The target is a putative pterin-4-alpha-carbinolamine dehydratase.

Target sequence: MKLSIAAINDMLDKLEGWNLEGSEIYKMFEFPSFADAILFVSQIAERAEASDHHPDIDIRYRKVKISLSTHSENGLTKKDFMLAGEIDRIKGQM

Starting minibinder sequence: SFKFTIRDEDRGLYAEFEFDPDGNFRIKIRVPFDDGDDADKEDVKLVLQLALHMRKLILRRRLRRLRKLLKKKKKQ

Computed backbone of the complex, before any changes:
Amino acid sequence: MKLSIAAINDMLDKLEGWNLEGSEIYKMFEFPSFADAILFVSQIAERAEASDHHPDIDIRYRKVKISLSTHSENGLTKKDFMLAGEIDRIKGQM
Amino acid sequence: SFKFTIRDEDRGLYAEFEFDPDGNFRIKIRVPFDDGDDADKEDVKLVLQLALHMRKLILRRRLRRLRKLLKKKKKQ
Repeated sequence: MKLSIAAINDMLDKLEGWNLEGSEIYKMFEFPSFADAILFVSQIAERAEASDHHPDIDIRYRKVKISLSTHSENGLTKKDFMLAGEIDRIKGQM
Repeated sequence: SFKFTIRDEDRGLYAEFEFDPDGNFRIKIRVPFDDGDDADKEDVKLVLQLALHMRKLILRRRLRRLRKLLKKKKKQ
């Protein structure tokens, strides 16, 4: 269910470093090596498959941009923010 | 569907992974030619390992869906 702007702002306040741009949220991550960036994306892929909700991922060497939206709703849903939280947990456990 | 892209124009490494709603995926990979150094070759290996990992995840999902169908059939 597509979130209102007020709900989006409330959920963004509970996250750190995620930015709203248009109908999606994104965050940039940087790693000491390309191998770490690839490991990060590999673990995100596992979480995305388990939840049947997938981010767009742009890897530029050691920098990884993660973008989330719910295309079927043409906007943001709770799934986007739940996965953003999972992605932050993955980063923190590395 | 969703997509993720690996892009390193300085080394000529590119990969694009695209997944459709049914769990099929397409992978496009462009790699450096022979004049790359050993670090470039290791990074290409990591991209290929990621591709194999993604294939394994998709096969696991298909197996989970098959197991659900078999449980529904037993209930009949």

All structures and binding outcomes here are computed predictions, and none has been measured in an assay.

## Variant 1

Bearing Asp8→Ile and Glu9→His, the binder is predicted to bind far more strongly than the starting design. On its first strand, Asp8 only grazes target Tyr61, whereas Ile8 rests against target Phe34 and Ile59. Glu9 has no lasting partner, but His9 forms backbone hydrogen bonds with target Ile59 and Tyr61 and lies against Arg60.

The binder shifts, giving up the backbone bonds of its Lys3. Covering a hydrophobic patch and pairing further along the strand plausibly both help. This variant becomes the template, the design on which further edits are made.

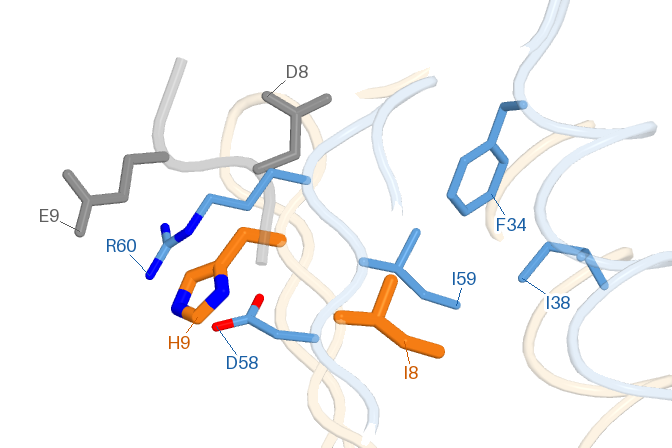
Asp8→Ile and Glu9→His, with the old binder laid onto the new pose, old side chains gray, new ones orange, and target Phe34, Ile38, Asp58, Ile59 and Arg60 blue. Dashes in these pictures mark polar contacts in a single prediction; the text follows the consensus of the predictions, so the two can differ.

## Variant 2

With His9→Glu, Arg11→Leu and His53→Leu, the binder is expected to bind less readily than the template. The pose shifts, position 9 loses its backbone pairing, and loop position 11 leaves target Tyr61. On the binder's helix, Leu53 still touches target Ser42 and Glu46 but cannot hydrogen-bond to them as histidine does. Any of these losses could matter, and the template stays.

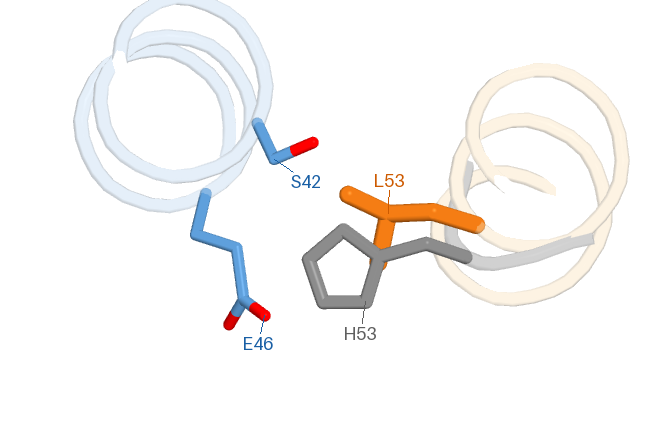
His53→Leu beside target Ser42 and Glu46.

## Variant 3

The Ser1→Lys, Ile8→Val and Arg61→Asn variant is a worse predicted binder than the template. Position 1 makes no stable contact either way. Val8 still meets target Phe34 and Ile59, though with less hydrophobic surface, while helix position 61 trades a salt bridge to target Glu49 for a hydrogen bond. Either change might account for the decline.

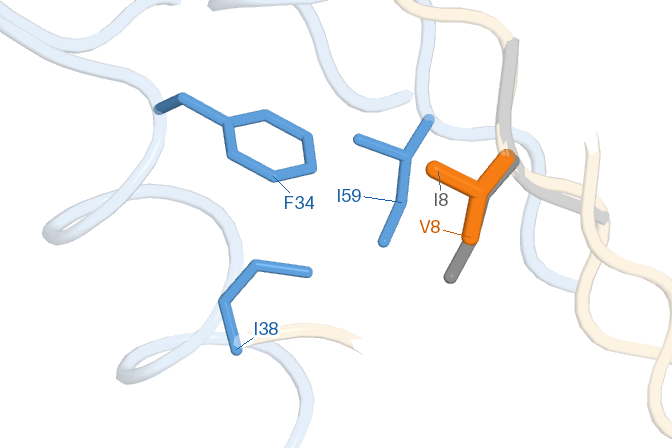
Ile8→Val beside target Phe34, Ile38 and Ile59.

## Variant 4

Ile8→Pro and Leu50→Tyr send predicted binding far below the template's, leaving no reliable pose to inspect. Proline lacks a backbone NH and suits strands poorly. Tyrosine may be too bulky where the binder's Leu50 fits against Ile38 and Ser42 on the target's helix.

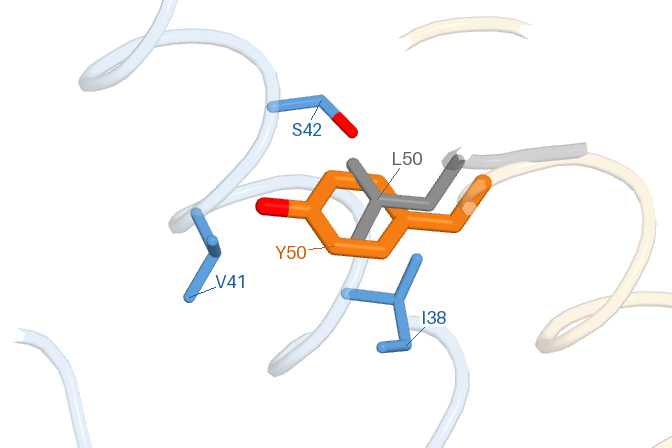
Leu50→Tyr with target Ile38, Val41 and Ser42.

## Variant 5

Carrying Lys3→Arg, Asp10→Glu and Leu46→Phe, the binder is modelled to bind less strongly than the template. Position 3 remains without a partner, and Glu10 keeps target Tyr61 but loses Phe34. Phe46 meets the same target residues as leucine, while further along the helix, binder His53 loses target Glu46. The larger ring may alter how the helix sits.

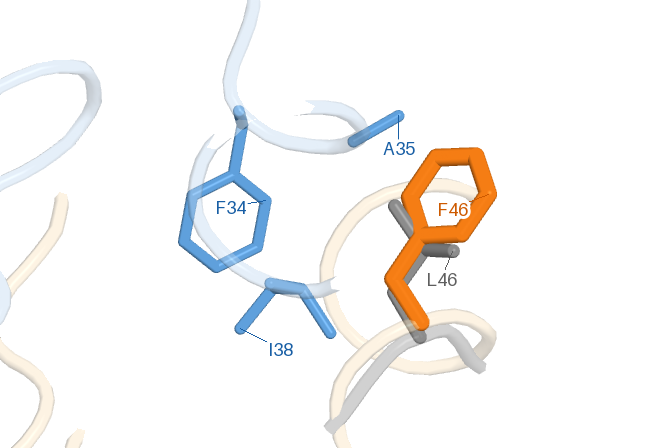
Leu46→Phe beside target Phe34, Ala35 and Ile38.

## Variant 6

Given Lys3→Val, Asp10→Val and Phe33→Glu, the binder now binds more readily in the prediction, and this becomes the template. Val10 lies against target Phe34 and Tyr61 as aspartate does, but a nonpolar, strand-favoring side chain probably suits those rings better. Val3 just brushes target His71, and loop position 33 has no lasting contact before or after. Binder Leu50 also gains target Val41. No single edit can take the credit.

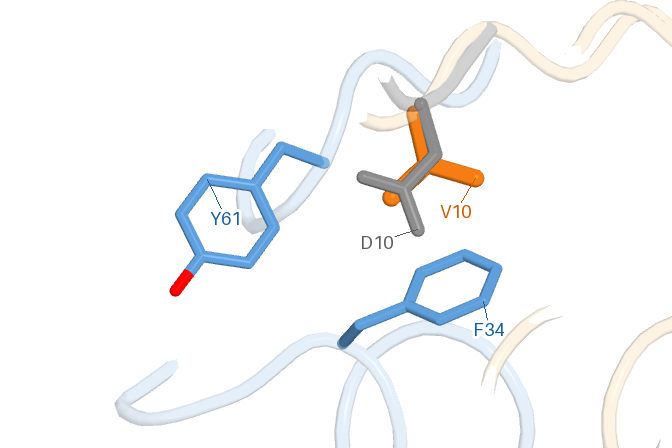
Asp10→Val beside target Phe34 and Tyr61.

## Variant 7

The His9→Tyr and Arg11→Tyr variant is computed to be a worse binder than the template. Tyr9 preserves the backbone pairing and the contact with target Arg60, and Tyr11 still rests on target Tyr61. Binder Phe2 even gains target His71, so the contacts do not explain the decline.

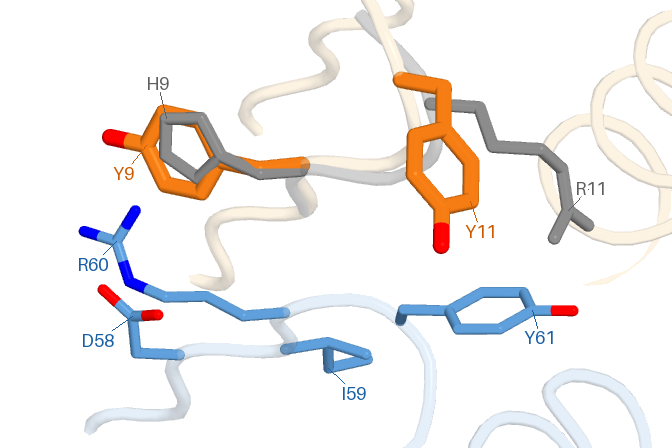
His9→Tyr and Arg11→Tyr with target Asp58, Ile59, Arg60 and Tyr61.

## Variant 8

Phe19→Met and Arg61→Gln raise predicted binding over the template's, and both are carried forward. Arg61's salt bridge to target Glu49 gives way to a hydrogen bond from Gln61 to that residue's backbone, and binder Thr5 gains a hydrogen bond to target Asp56. The salt bridge thus appears dispensable. Position 19, on the second strand, has no stable target contact, so any contribution from it is presumably indirect.

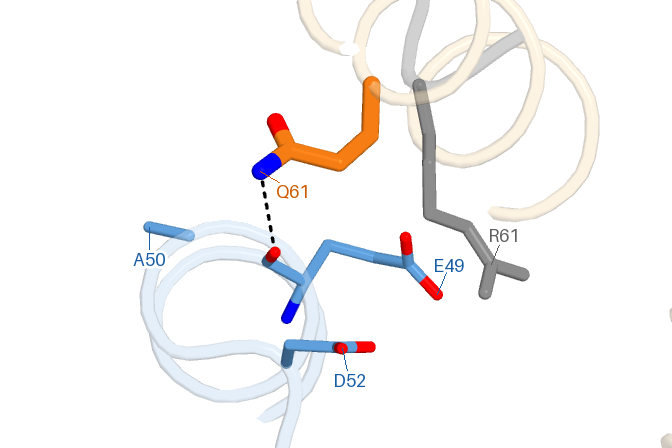
Arg61→Gln beside target Glu49, Ala50 and Asp52.

## Variant 9

Bearing His9→Asn and Asp43→Glu, the binder is predicted to bind less strongly than the new template. Asn9 pairs with the backbone of target Ile59 but loses Tyr61 and Arg60, and binder Arg11 also leaves Tyr61. Helix position 43 touches target Phe34 either way, so loosening at the strand's end seems the likelier cause.

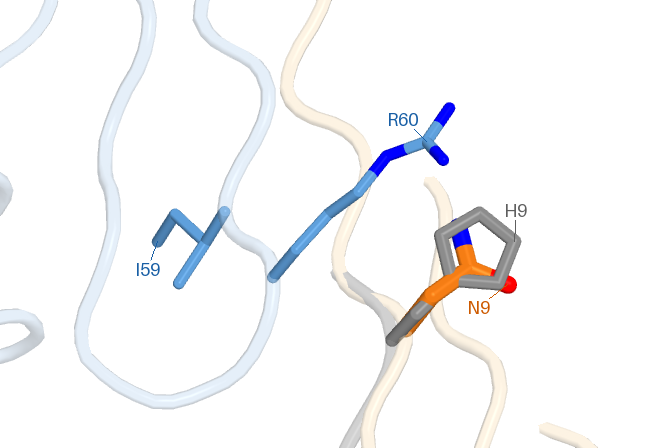
His9→Asn beside target Ile59 and Arg60.

## Variant 10

With Leu46→Pro and Leu50→Lys, the binder is expected to bind far less readily, and it cannot be placed with confidence. In the template, these leucines together cover target Phe34, Ala35, Ile38, Val41 and Ser42. Proline probably disrupts the binder's helix, while lysine brings a charge to a largely nonpolar surface.

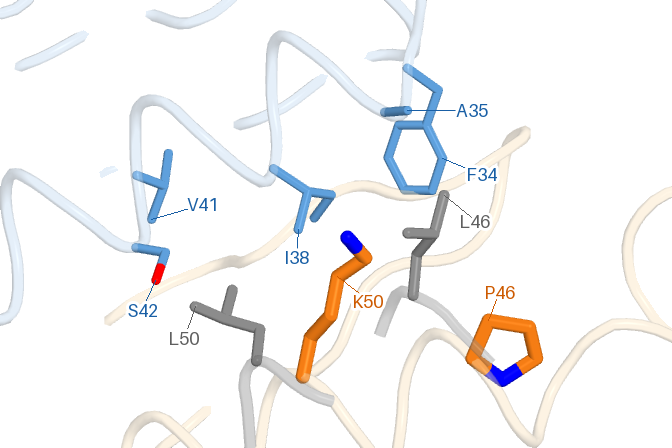
Leu46→Pro and Leu50→Lys laid onto the template's pose, with target Phe34, Ala35, Ile38, Val41 and Ser42.

## Variant 11

The Phe4→Tyr, Asp43→Glu and His53→Lys variant is a worse predicted binder than the template. Tyr4 keeps target His54 and adds Pro55, Glu43 stays on target Phe34, and Lys53 forms a salt bridge with target Glu46. Binder Arg11, however, loses target Tyr61. The contacts give no clear explanation, but they show that a new salt bridge need not improve a design.

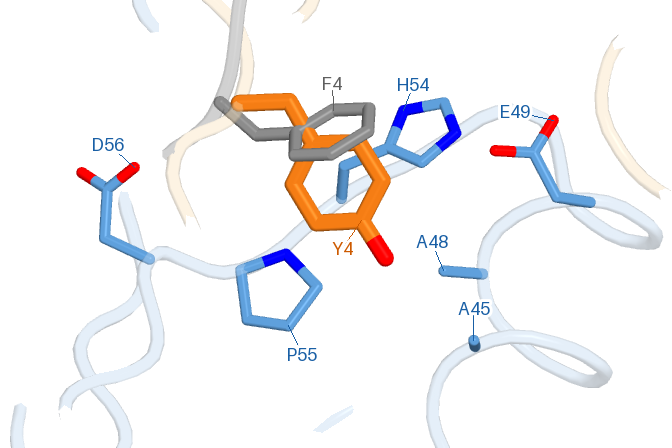
Phe4→Tyr with target Ala45, Ala48, Glu49, His54, Pro55 and Asp56.

## Variant 12

Asp43→Ser and Lys56→Arg lower computed binding relative to the template. Ser43 still touches target Phe34, and binder position 56 has no steady partner in either form. Binder Leu46 loses target Ile38, which may reflect a subtle movement of the helix, but the edited residues' own contacts offer no reason.

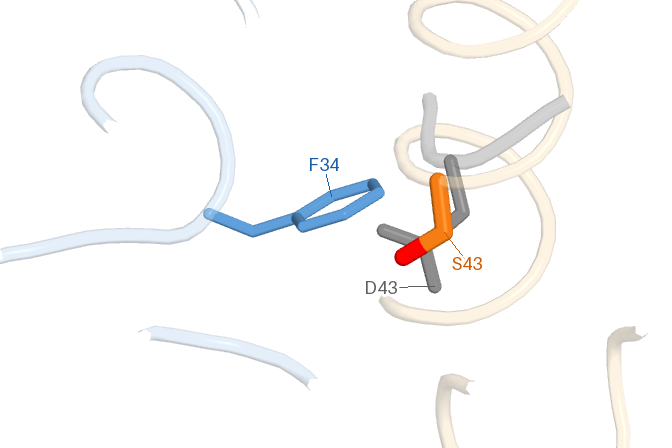
Asp43→Ser beside target Phe34.

## Variant 13

Carrying Leu50→Gln and Met54→Lys, the binder is modelled to bind far less strongly, with no dependable pose. The template's Leu50 sits against target Ile38, Val41 and Ser42, and its Met54 covers target Ala45. Burying polar groups without partners is costly, which probably makes both replacements unsuitable between the two helices.

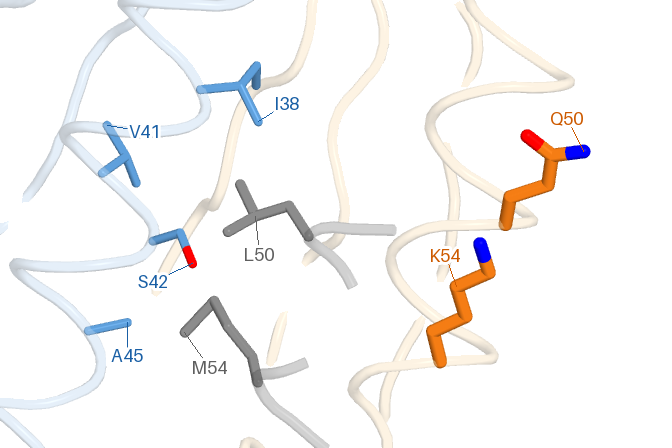
Leu50→Gln and Met54→Lys laid onto the template's pose, with target Ile38, Val41, Ser42 and Ala45.

## Variant 14

Given His9→Phe, Leu46→Gln and Gln61→Pro, the binder is expected to bind less readily than the template. Phe9 retains histidine's contacts, but Gln46 loses target Ile38, Pro61 loses the bond to target Glu49, and binder His53 no longer hydrogen-bonds to target Ser42. These losses all lie along the binder's helix, suggesting that the trouble is there.

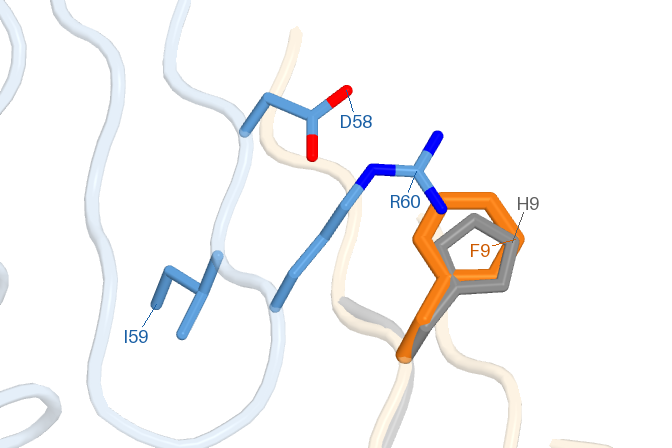
His9→Phe beside target Asp58, Ile59 and Arg60.

## Variant 15

The Arg11→Thr and Val47→Leu variant is a far worse predicted binder than the template. The shorter Thr11 loses target Tyr61, while Leu47 remains on target Phe34. Elsewhere, binder Thr5 loses its bonds to target Asp56 and binder Leu46 leaves target Ile38, although the binder's Phe4 and Ile6 gain contacts. Extra bulk at position 47 may unsettle the fit, but its effect cannot be separated from the loop edit's.

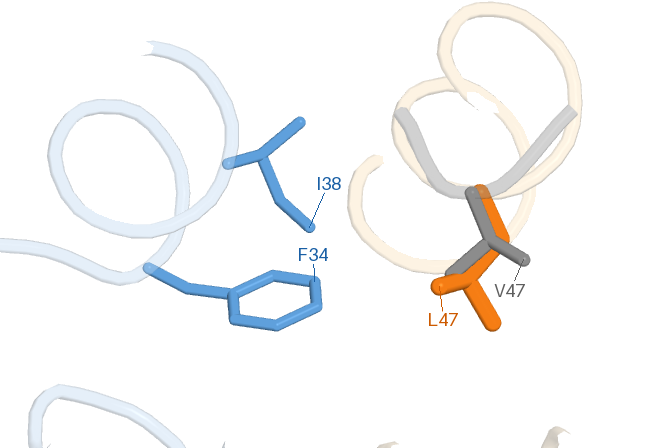
Val47→Leu beside target Phe34 and Ile38.

## Variant 16

Phe4→Met, Arg11→Lys and Leu57→Tyr put computed binding far below the template's. Met4 adds target Pro55, and Tyr57 trades target Glu46 for Ala48 and a hydrogen bond to His54. Yet Lys11 loses target Tyr61 despite keeping the positive charge, and the binder's Thr5, Leu46 and His53 each give up an interaction. Accommodating the large ring may cost more than its new contacts return.

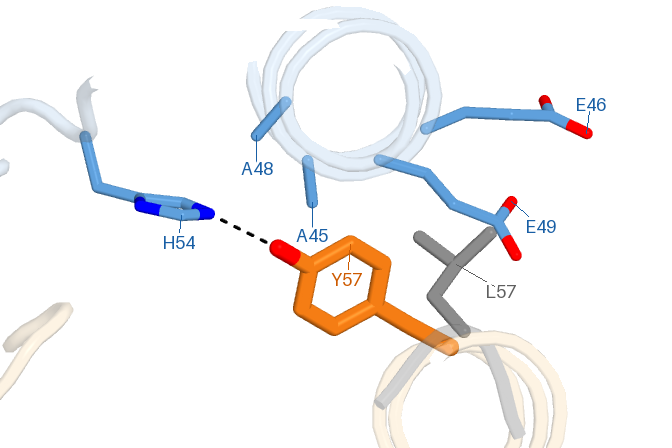
Leu57→Tyr with target Ala45, Glu46, Ala48, Glu49 and His54.

## Variant 17

Bearing Phe4→Arg, His9→Tyr and Leu57→Trp, the binder is predicted to bind far less strongly than the template. Arg4 adds a hydrogen bond to the backbone of target His54, and Tyr9 keeps histidine's contacts. Trp57 holds target Glu49 but loses Ala45 and Glu46, while binder His53 loses its hydrogen bonds to target Ser42 and Glu46. Again, a large aromatic seems to fit poorly at position 57.

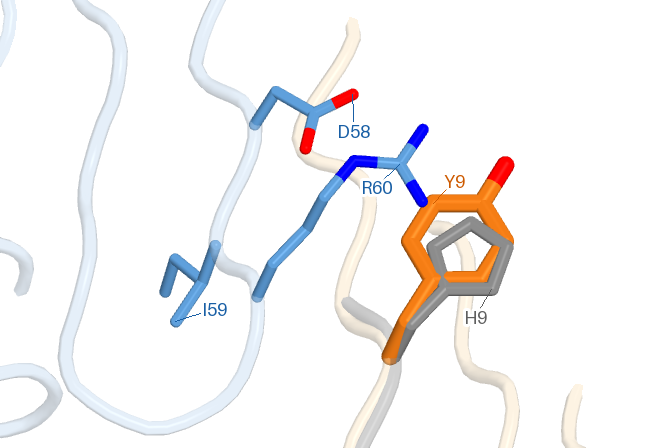
His9→Tyr beside target Asp58, Ile59 and Arg60.

## Variant 18

With Val10→Lys, Val47→Ala and Leu50→Phe, the binder is expected to bind far less readily than the template, and no trustworthy pose emerges. Both valines touch target Phe34, so the edits would add charge and remove nonpolar surface around that ring. Phe50 is hydrophobic but may be the wrong shape for leucine's place against target Ile38, Val41 and Ser42.

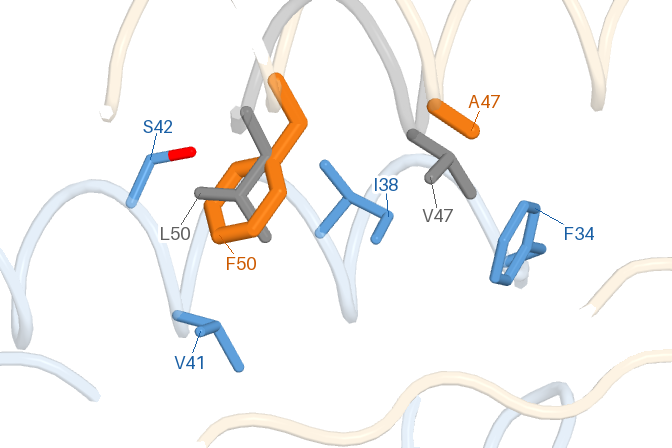
Leu50→Phe and Val47→Ala with target Phe34, Ile38, Val41 and Ser42.

## What the predictions favor

The best design is variant 8, predicted to bind far better than the start. It carries Lys3→Val, Asp8→Ile, Glu9→His, Asp10→Val, Phe19→Met, Phe33→Glu and Arg61→Gln.

Final sequence: SFVFTIRIHVRGLYAEFEMDPDGNFRIKIRVPEDDGDDADKEDVKLVLQLALHMRKLILRQRLRRLRKLLKKKKKQ

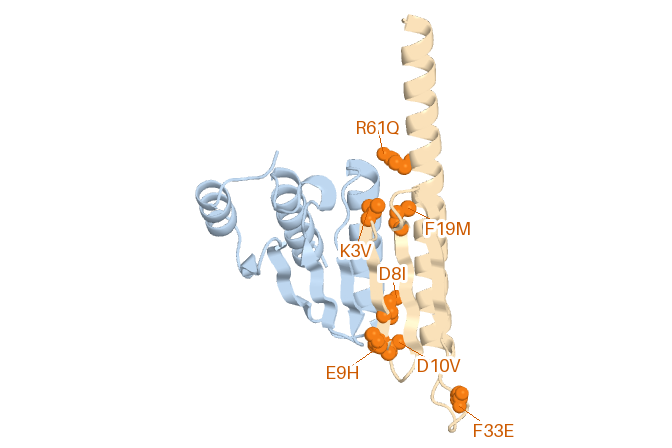
The whole final complex, with the target pale blue, the binder pale orange and side chains that differ from the start as orange spheres.

Because every variant combines edits, preferences at single positions are inferences. The predictions favor a binder strand whose positions 5, 7 and 9 pair with the target's backbone from Ile57 to Tyr61. Branched nonpolar residues, Ile8 and Val10, suit the patch around target Phe34. His9 and Arg11 are worth keeping beside target Arg60 and Tyr61, as is Phe4 against target His54.

On the binder's helix, the predictions favor Asp43 beside target Phe34, followed by moderately sized hydrophobic residues: Leu46, Val47, Leu50, Met54 and Leu57. Polar residues complete this face, with His53 bonding to target Ser42 and Glu46, Gln61 to target Glu49, and Arg65 forming a salt bridge with target Asp52.

The predictions disfavor proline in the strand or helix, polar replacements for the helix's hydrophobic residues, and aromatic rings at positions 46, 50 and 57. Leu50 deserves particular care, since every variant that replaces it loses a reliable pose.